Mutating an antibody Fv against a bacterial thioredoxin family protein

The target, a thioredoxin family protein from bacteria: MSELSLNTLEELDEVLKQDKGVLLYFSTPQCNVCKVLRPKLMQLFEEHYPEIKRYYIDTTTAVELSAQHSVFTVPTILLFLDGKEFVRKSRNFSPAELISEIRRPWEIMHS

The starting Fv, with its heavy and light chains each numbered sequentially: VH: EVQLLESGGGLVQPGGSLRLSCAASGFTISNQLMAWVRQAPGKGLEWVSLLFLIVDRAYYADSVKGRFTISRDNSKNTLFLQMNRLRVEDTAVYFCVRDDWDPDEFDFLWGRGTLVTVSS VL: DIQMTQSPSTLSASVGDRVTMTCRASQTVYDNLAWYQQKPGKAPKLLIYQASKLQSGIPSRFSGSGSGTEFTLTISSLQPDDVATYYCQQYARRYTFGLGTKVEIK

Modelled complex:
Amino acid sequence: MSELSLNTLEELDEVLKQDKGVLLYFSTPQCNVCKVLRPKLMQLFEEHYPEIKRYYIDTTTAVELSAQHSVFTVPTILLFLDGKEFVRKSRNFSPAELISEIRRPWEIMHS
Amino acid sequence: EVQLLESGGGLVQPGGSLRLSCAASGFTISNQLMAWVRQAPGKGLEWVSLLFLIVDRAYYADSVKGRFTISRDNSKNTLFLQMNRLRVEDTAVYFCVRDDWDPDEFDFLWGRGTLVTVSS
Amino acid sequence: DIQMTQSPSTLSASVGDRVTMTCRASQTVYDNLAWYQQKPGKAPKLLIYQASKLQSGIPSRFSGSGSGTEFTLTISSLQPDDVATYYCQQYARRYTFGLGTKVEIK
Repeated sequence: MSELSLNTLEELDEVLKQDKGVLLYFSTPQCNVCKVLRPKLMQLFEEHYPEIKRYYIDTTTAVELSAQHSVFTVPTILLFLDGKEFVRKSRNFSPAELISEIRRPWEIMHS
Repeated sequence: EVQLLESGGGLVQPGGSLRLSCAASGFTISNQLMAWVRQAPGKGLEWVSLLFLIVDRAYYADSVKGRFTISRDNSKNTLFLQMNRLRVEDTAVYFCVRDDWDPDEFDFLWGRGTLVTVSS
Repeated sequence: DIQMTQSPSTLSASVGDRVTMTCRASQTVYDNLAWYQQKPGKAPKLLIYQASKLQSGIPSRFSGSGSGTEFTLTISSLQPDDVATYYCQQYARRYTFGLGTKVEIK
């Protein structure tokens, strides 16, 4: 499953109510680090957590959504499980360590 | 002096009810996973119920589902297990467990246990 | 759910012997595996967590190894104080405990 885009708080509220897991990837078109990290992160999530919906957020256009979630730098990820923020990572983080970190809460909540 | 102290065990007839308490001291019950684990006399360990506090969600073993309810009272820093329609096979020592599920600060803290005897 | 098979059920050895016991999971539990020591009338005492990490205050003669589905607890030199029942626990999904390995001294 490929990632989709979100632009508004209303769209985000809707997906958070509907889905067990939601990953938000905050980026800009000009962020070179984001462009390198994004495909690696999306591939790992597809492999390990296909049920977690993944959304791209352009902070230059989704300004209110980004501000309301206190996202001030890119790349930033937010992971929600059952509508609750569990993980927040900014700038430089290991995708492999992130995959490991969320295994236990995911399994506790959905098994 | 971080500890968990269970209370409320005792002798009860089949069909009866008991409420177990687990008082936490030296830390505040907050975002941990809190659990009840039991051990029948001379037997192994069996999880009974889990409360995942960050999402306020309770989970139950099939053998107790519909009869037992896990809950907490933040003002008393205390976890509870309400046990209804007790059966002889519920006889066990019941342990309260704190599970710091975060891999960076992982720990399991066990209470001393409280004995529940279900007998006619 | 995840089944934990622990063996042997009973183990008899002499003081100073190297003692090994195993735990097998029906599906991967990654490294989310703990080992406990339990003496009669006491709560379980955590020895090993994350398959191989020694809990603070536990003697270094205890060690754990393995990952995925196969795990081993080793006591390098058995002491009289080590007479107990040992349980493995997966905590990757809920909790499942092995049935225990009872360690006795000959």

All structures and binding effects described here were computed, and none was measured.

Step 1. Heavy L33I, light R93K and light Y95Q were predicted to destabilize the complex, so the starting design remained the running best. Light Arg93 had formed a salt bridge with target Glu107 and touched Ser111. Lysine kept the charge but lost both contacts, making a backbone hydrogen bond with target Arg104 instead. Heavy Ile33 only grazed target Ile108, where leucine had packed, and light position 95 stayed peripheral.

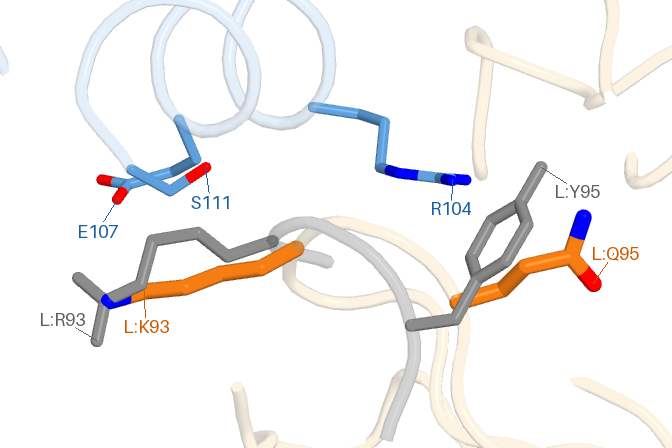
Light R93K and Y95Q near target Arg104, Glu107 and Ser111, with old side chains gray, new ones orange and target residues blue. In every panel, a dashed line is a polar contact in that particular model; only those that persist from model to model count as bonds in the text.

Step 2. With heavy R57L, P103G and F106L, the modelled interaction got stronger, and all three were carried forward. Heavy position 57 traded a salt bridge with target Asp82 for packing against Asp82, Lys84 and Met109. Leucine plausibly suited the methionine and the hydrocarbon stem of the lysine. Heavy Gly103 and Leu106 made no lasting target contact, though they may have contributed indirectly.

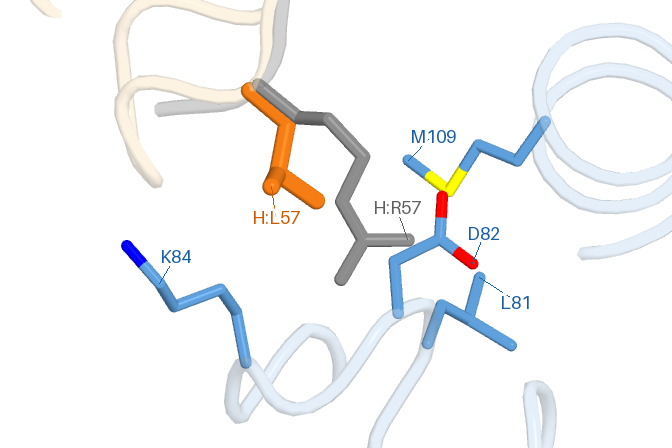
Heavy R57L near target Leu81, Asp82, Lys84 and Met109, with the old binder laid onto the new pose.

Step 3. Heavy V55L, heavy D99S and light Y91N came out far behind the running best in the prediction. No reliable pose emerged, leaving only the old contacts as clues. Heavy Val55 had rested on target Lys84 and Phe86, while target Arg104 had been held by a salt bridge from heavy Asp99 and packing from light Tyr91. Removing both the charge and the ring around that arginine was probably costly.

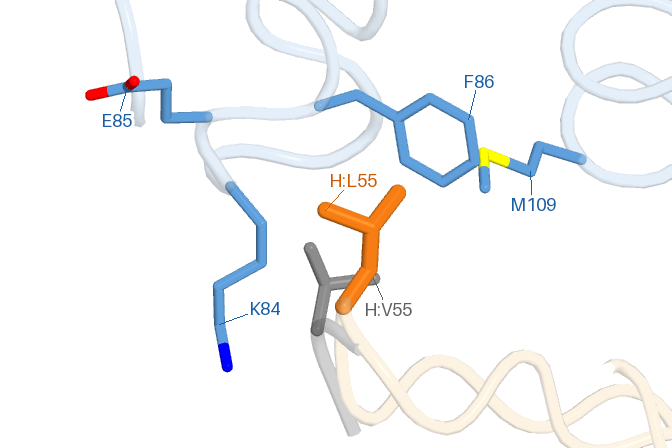
Heavy V55L, overlaid on the earlier pose, near target Lys84, Glu85, Phe86 and Met109.

Step 4. The variant with heavy L33F and Y59A was inferior by the score. The larger heavy Phe33 reached target Pro105 and Ile108. However, trimming heavy Tyr59 to alanine removed a hydrogen bond to target Asp82 and most of the contact with Met109. Heavy Phe52, Leu57 and Trp101 also lost some packing, so the losses apparently outweighed the gains.

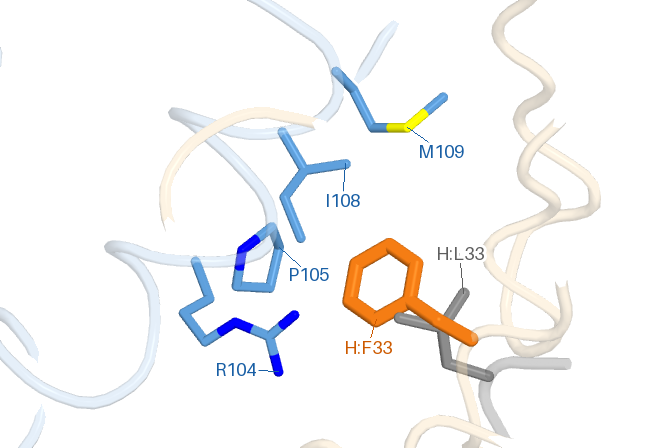
Heavy L33F beside target Arg104, Pro105, Ile108 and Met109.

Step 5. Heavy L33I, heavy L57V and light Y91F weakened the modelled interaction. Light Phe91 preserved tyrosine's contacts with target Arg104, and heavy position 33 remained marginal. The clearest change was at heavy position 57, where valine seemed too short to reach target Asp82, Lys84 and Met109.

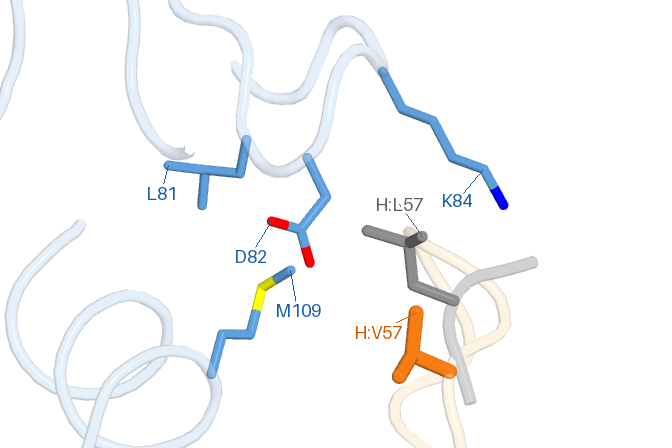
Heavy L57V with target Leu81, Asp82, Lys84 and Met109.

Step 6. Heavy D99G with light R93W came out behind in the prediction. The salt bridges to target Arg104 and Glu107 both disappeared, and the antibody adopted a different pose, with light Trp93 against target Glu64 and Gln68. This suggested that the two charge pairs had helped to position the binder.

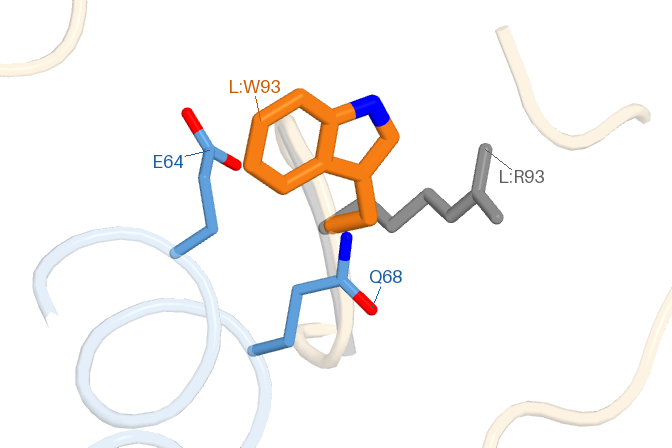
Light R93W near target Glu64 and Gln68, with the old binder laid onto the new pose.

Step 7. Together, heavy L57F, heavy D99T and light Y30L were predicted to destabilize the complex greatly, and the variant could not be placed with confidence. Neutral threonine could not replace the salt bridge from heavy Asp99 to target Arg104. Losing the light Tyr30 ring from target Arg103, or adding bulk at heavy position 57, may also have hurt.

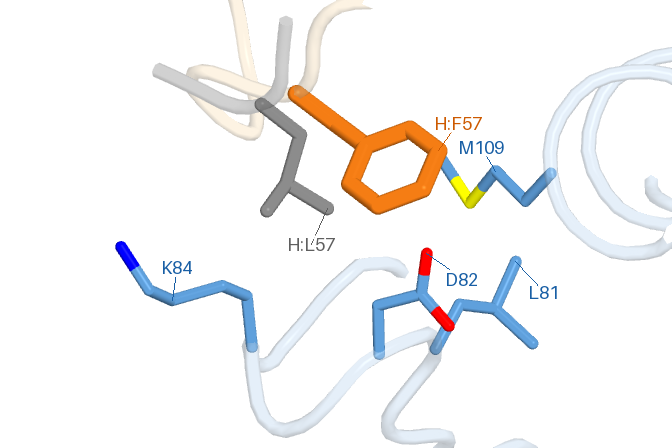
Heavy L57F, overlaid on the earlier pose, near target Leu81, Asp82, Lys84 and Met109.

Step 8. The modelled interaction became much weaker with heavy W101D and light R94P, and the pose was uncertain. Heavy Trp101 had covered target Phe86 and Pro105, a nonpolar surface unlikely to welcome aspartate. Light Arg94 had hydrogen-bonded to the backbone of target Ile108 and Met109, whereas proline has no donor to offer and also restricts loop shape.

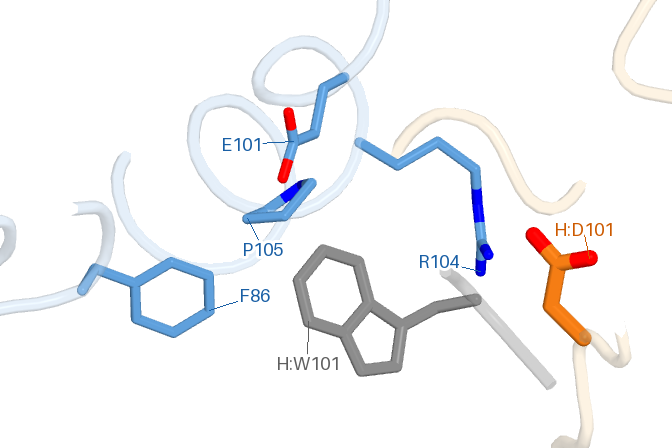
Heavy W101D, overlaid on the earlier pose, near target Phe86, Glu101, Arg104 and Pro105.

Step 9. Heavy F52Y, heavy L57K and light R93L were far inferior by the score, and gave no dependable structure. Heavy Phe52 had nestled among target Phe86, Pro105, Ile108 and Met109, where an added hydroxyl might be hard to bury. The other mutations put a charge back at heavy position 57 and removed the salt-bridge partner of target Glu107, so the cause was ambiguous.

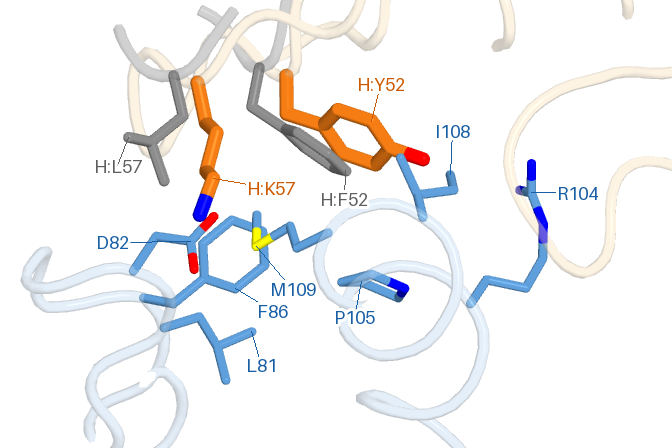
Heavy F52Y and L57K, overlaid on the earlier pose, near target Asp82, Phe86, Pro105, Ile108 and Met109.

Step 10. Pairing heavy F52Y with light R93A put the design far behind in the prediction, again without a trustworthy pose. Heavy Leu57 was intact this time. Adding a hydroxyl at the target's hydrophobic patch while removing the arginine facing its Glu107 was therefore enough, although the two effects could not be separated.

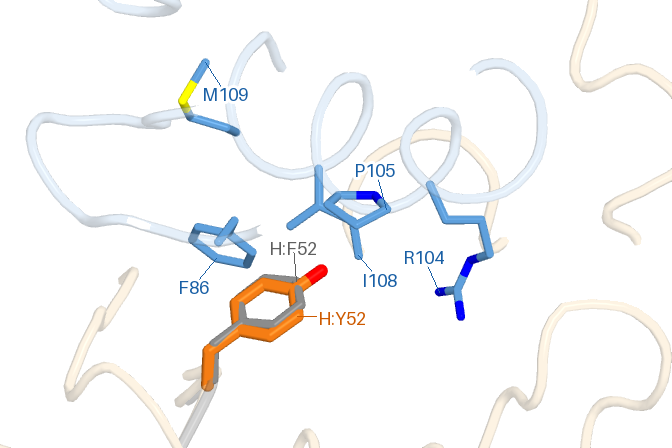
Heavy F52Y among target Phe86, Arg104, Pro105, Ile108 and Met109.

Step 11. Heavy V55T and Y59V were predicted to stabilize the complex, and both joined the running best. Heavy Thr55, similar in shape to valine, still packed against target Lys84 and Phe86, and heavy Val59 kept contact with target Met109. Hydrogen bonds to target Lys84 and Asp82 were lost, however, so the contacts did not explain the gain.

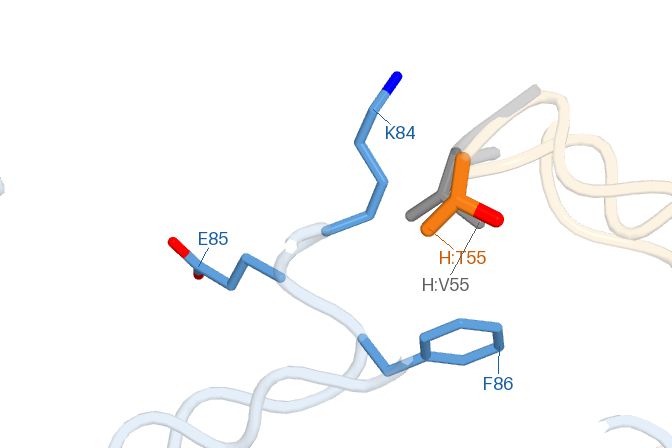
Heavy V55T beside target Lys84, Glu85 and Phe86.

Step 12. Light A92Q and R93N made the modelled interaction much weaker than that of the running best. Light Gln92 gained packing against target Arg103 and a hydrogen bond to Glu107, while light Asn93 hydrogen-bonded to target Ser111. These neutral contacts apparently could not offset the lost salt bridge to target Glu107 and a lost hydrogen bond from light Arg94 to the target Met109 backbone.

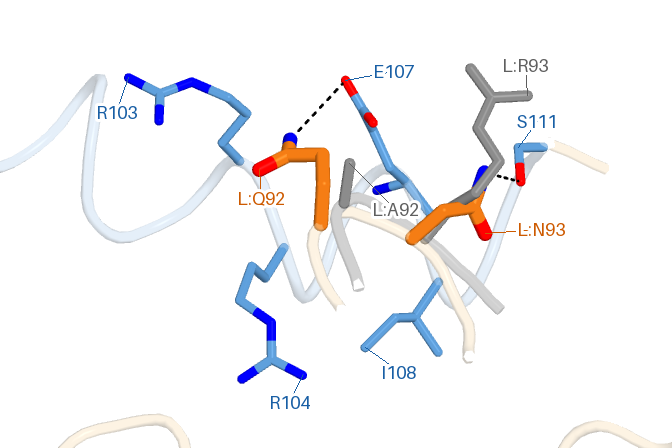
Light A92Q and R93N with target Arg103, Arg104, Glu107, Ile108 and Ser111.

Step 13. Heavy L57F, light Y91D and light R93M fell far behind in the prediction, with no credible placement. Aspartate offered target Arg104 an opposite charge but removed the ring it had lain against, and methionine could not form a salt bridge with target Glu107. Heavy Phe57 may also have crowded the space that leucine had filled.

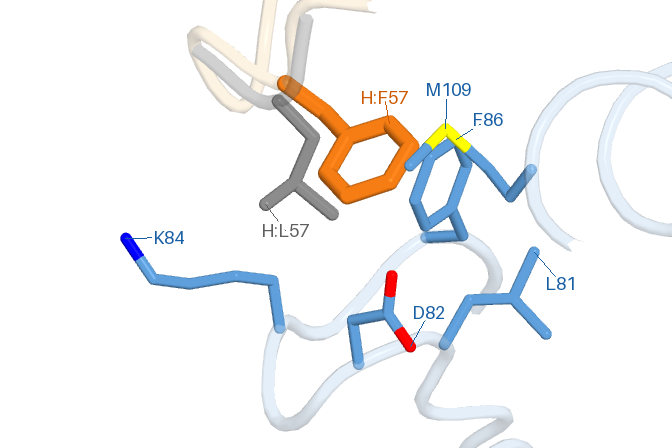
Heavy L57F, overlaid on the earlier pose, near target Asp82, Lys84, Phe86 and Met109.

Step 14. Heavy L50E and L57H were predicted to be strongly destabilizing. Heavy Glu50 formed a new salt bridge with target Arg104, but the pose shifted. Heavy His57 retained only target Met109 among leucine's partners, and heavy Thr55 and Val59 lost their packing. The added charge pair seemed a poor exchange for that loop's fit.

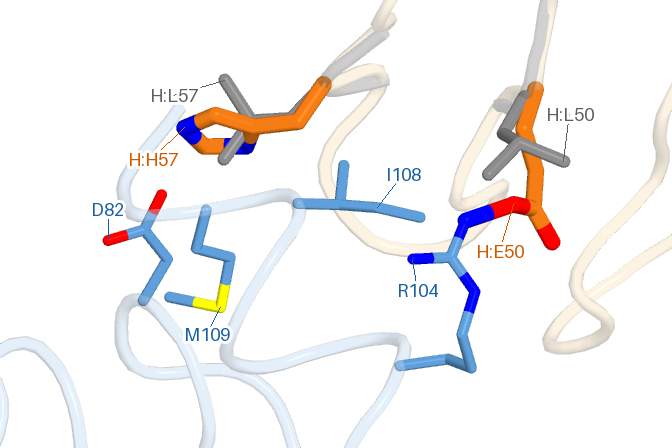
Heavy L50E and L57H near target Asp82, Arg104, Ile108 and Met109, with the old binder laid onto the new pose.

Step 15. Heavy F52W with light R93H and R94P was far inferior by the score, and its pose was unresolved. Tryptophan may have been too large for the patch around target Phe86 and Ile108. The light chain also lost the arginines that had engaged target Glu107 and the nearby backbone.

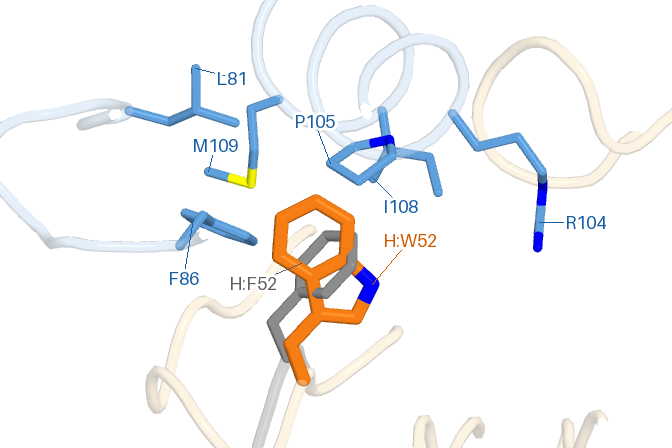
Heavy F52W, overlaid on the earlier pose, near target Leu81, Phe86, Pro105, Ile108 and Met109.

Step 16. Heavy F52E and V59N sharply weakened the modelled interaction and left no convincing arrangement. Both put polar groups where nonpolar side chains had touched target Met109. Burying glutamate in place of heavy Phe52 would probably be especially costly, since it must shed water to enter a hydrophobic site.

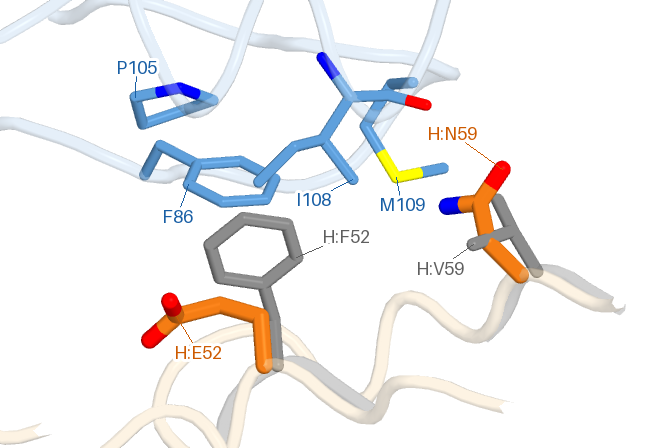
Heavy F52E and V59N, overlaid on the earlier pose, near target Phe86, Pro105, Ile108 and Met109.

Step 17. Heavy F52M, heavy W101Y and light R94W came out far behind in the prediction, with the geometry in doubt. The heavy mutations replaced both side chains covering target Phe86 and Pro105 with fairly hydrophobic alternatives, perhaps of the wrong shape. Tryptophan was also unlikely to reproduce the hydrogen bonds from light Arg94 to the target backbone.

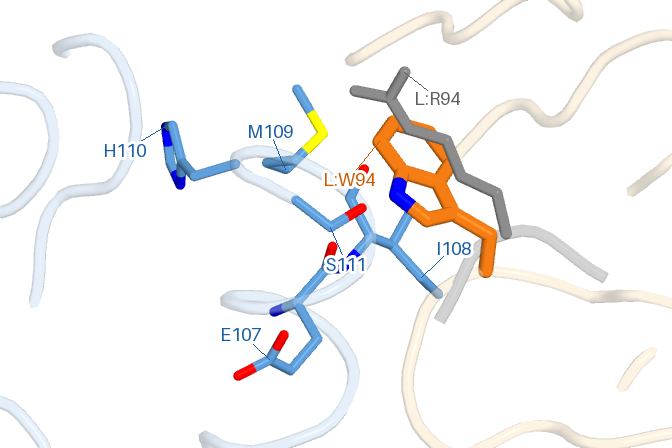
Light R94W, overlaid on the earlier pose, near target Glu107, Ile108, Met109, His110 and Ser111.

Step 18. Heavy F52W and L106R were predicted to destabilize the complex severely. No firm pose emerged even with light Arg93 and Arg94 intact, consistent with tryptophan fitting the hydrophobic patch poorly. However, heavy Leu106 had lain close to target Arg104, so an arginine there could also have caused repulsion.

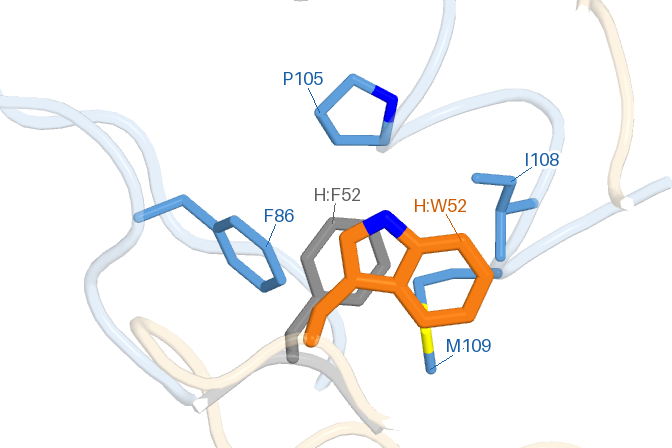
Heavy F52W, overlaid on the earlier pose, near target Phe86, Pro105, Ile108 and Met109.

The overall best design came from step 11 and carried heavy V55T, R57L, Y59V, P103G and F106L. It was far ahead of the start in the prediction, and its interface was modelled with moderate confidence.

Its sequence: VH: EVQLLESGGGLVQPGGSLRLSCAASGFTISNQLMAWVRQAPGKGLEWVSLLFLITDLAVYADSVKGRFTISRDNSKNTLFLQMNRLRVEDTAVYFCVRDDWDGDELDFLWGRGTLVTVSS VL: DIQMTQSPSTLSASVGDRVTMTCRASQTVYDNLAWYQQKPGKAPKLLIYQASKLQSGIPSRFSGSGSGTEFTLTISSLQPDDVATYYCQQYARRYTFGLGTKVEIK

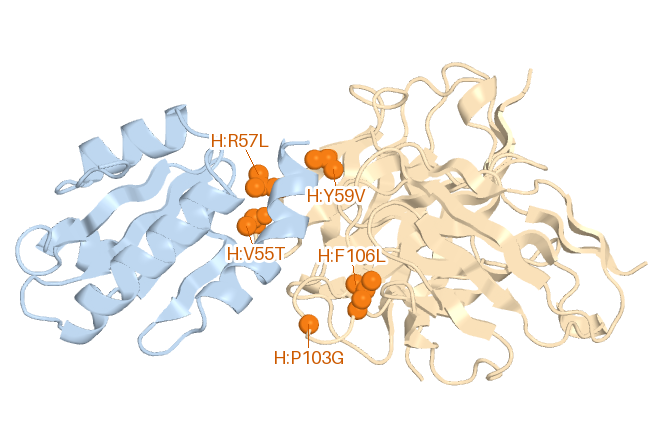
The whole final complex, with the target pale blue, the binder pale orange and side chains that differ from the start as orange spheres.

Against this target, the predictions favored aromatic cover for the hydrophobic patch, with heavy Phe52 against target Phe86, Pro105, Ile108 and Met109, and heavy Trp101 alongside. At the patch's edge they favored modest, uncharged side chains: heavy Thr55 and Leu57 near target Lys84, and heavy Val59 on target Met109. They also favored specific polar partners, namely heavy Asp99 and the ring of light Tyr91 around target Arg104, light Arg93 opposite target Glu107, and light Arg94 donating hydrogen bonds to the backbone of target Ile108 and Met109.

The predictions argued against changing the size or polarity of heavy Phe52, departing from leucine at heavy position 57, or replacing heavy Asp99, heavy Trp101, light Arg93 or light Arg94. Variants that gained new polar contacts while losing the established salt bridges or packing fell behind. Because every step combined mutations, each of these preferences remained an inference.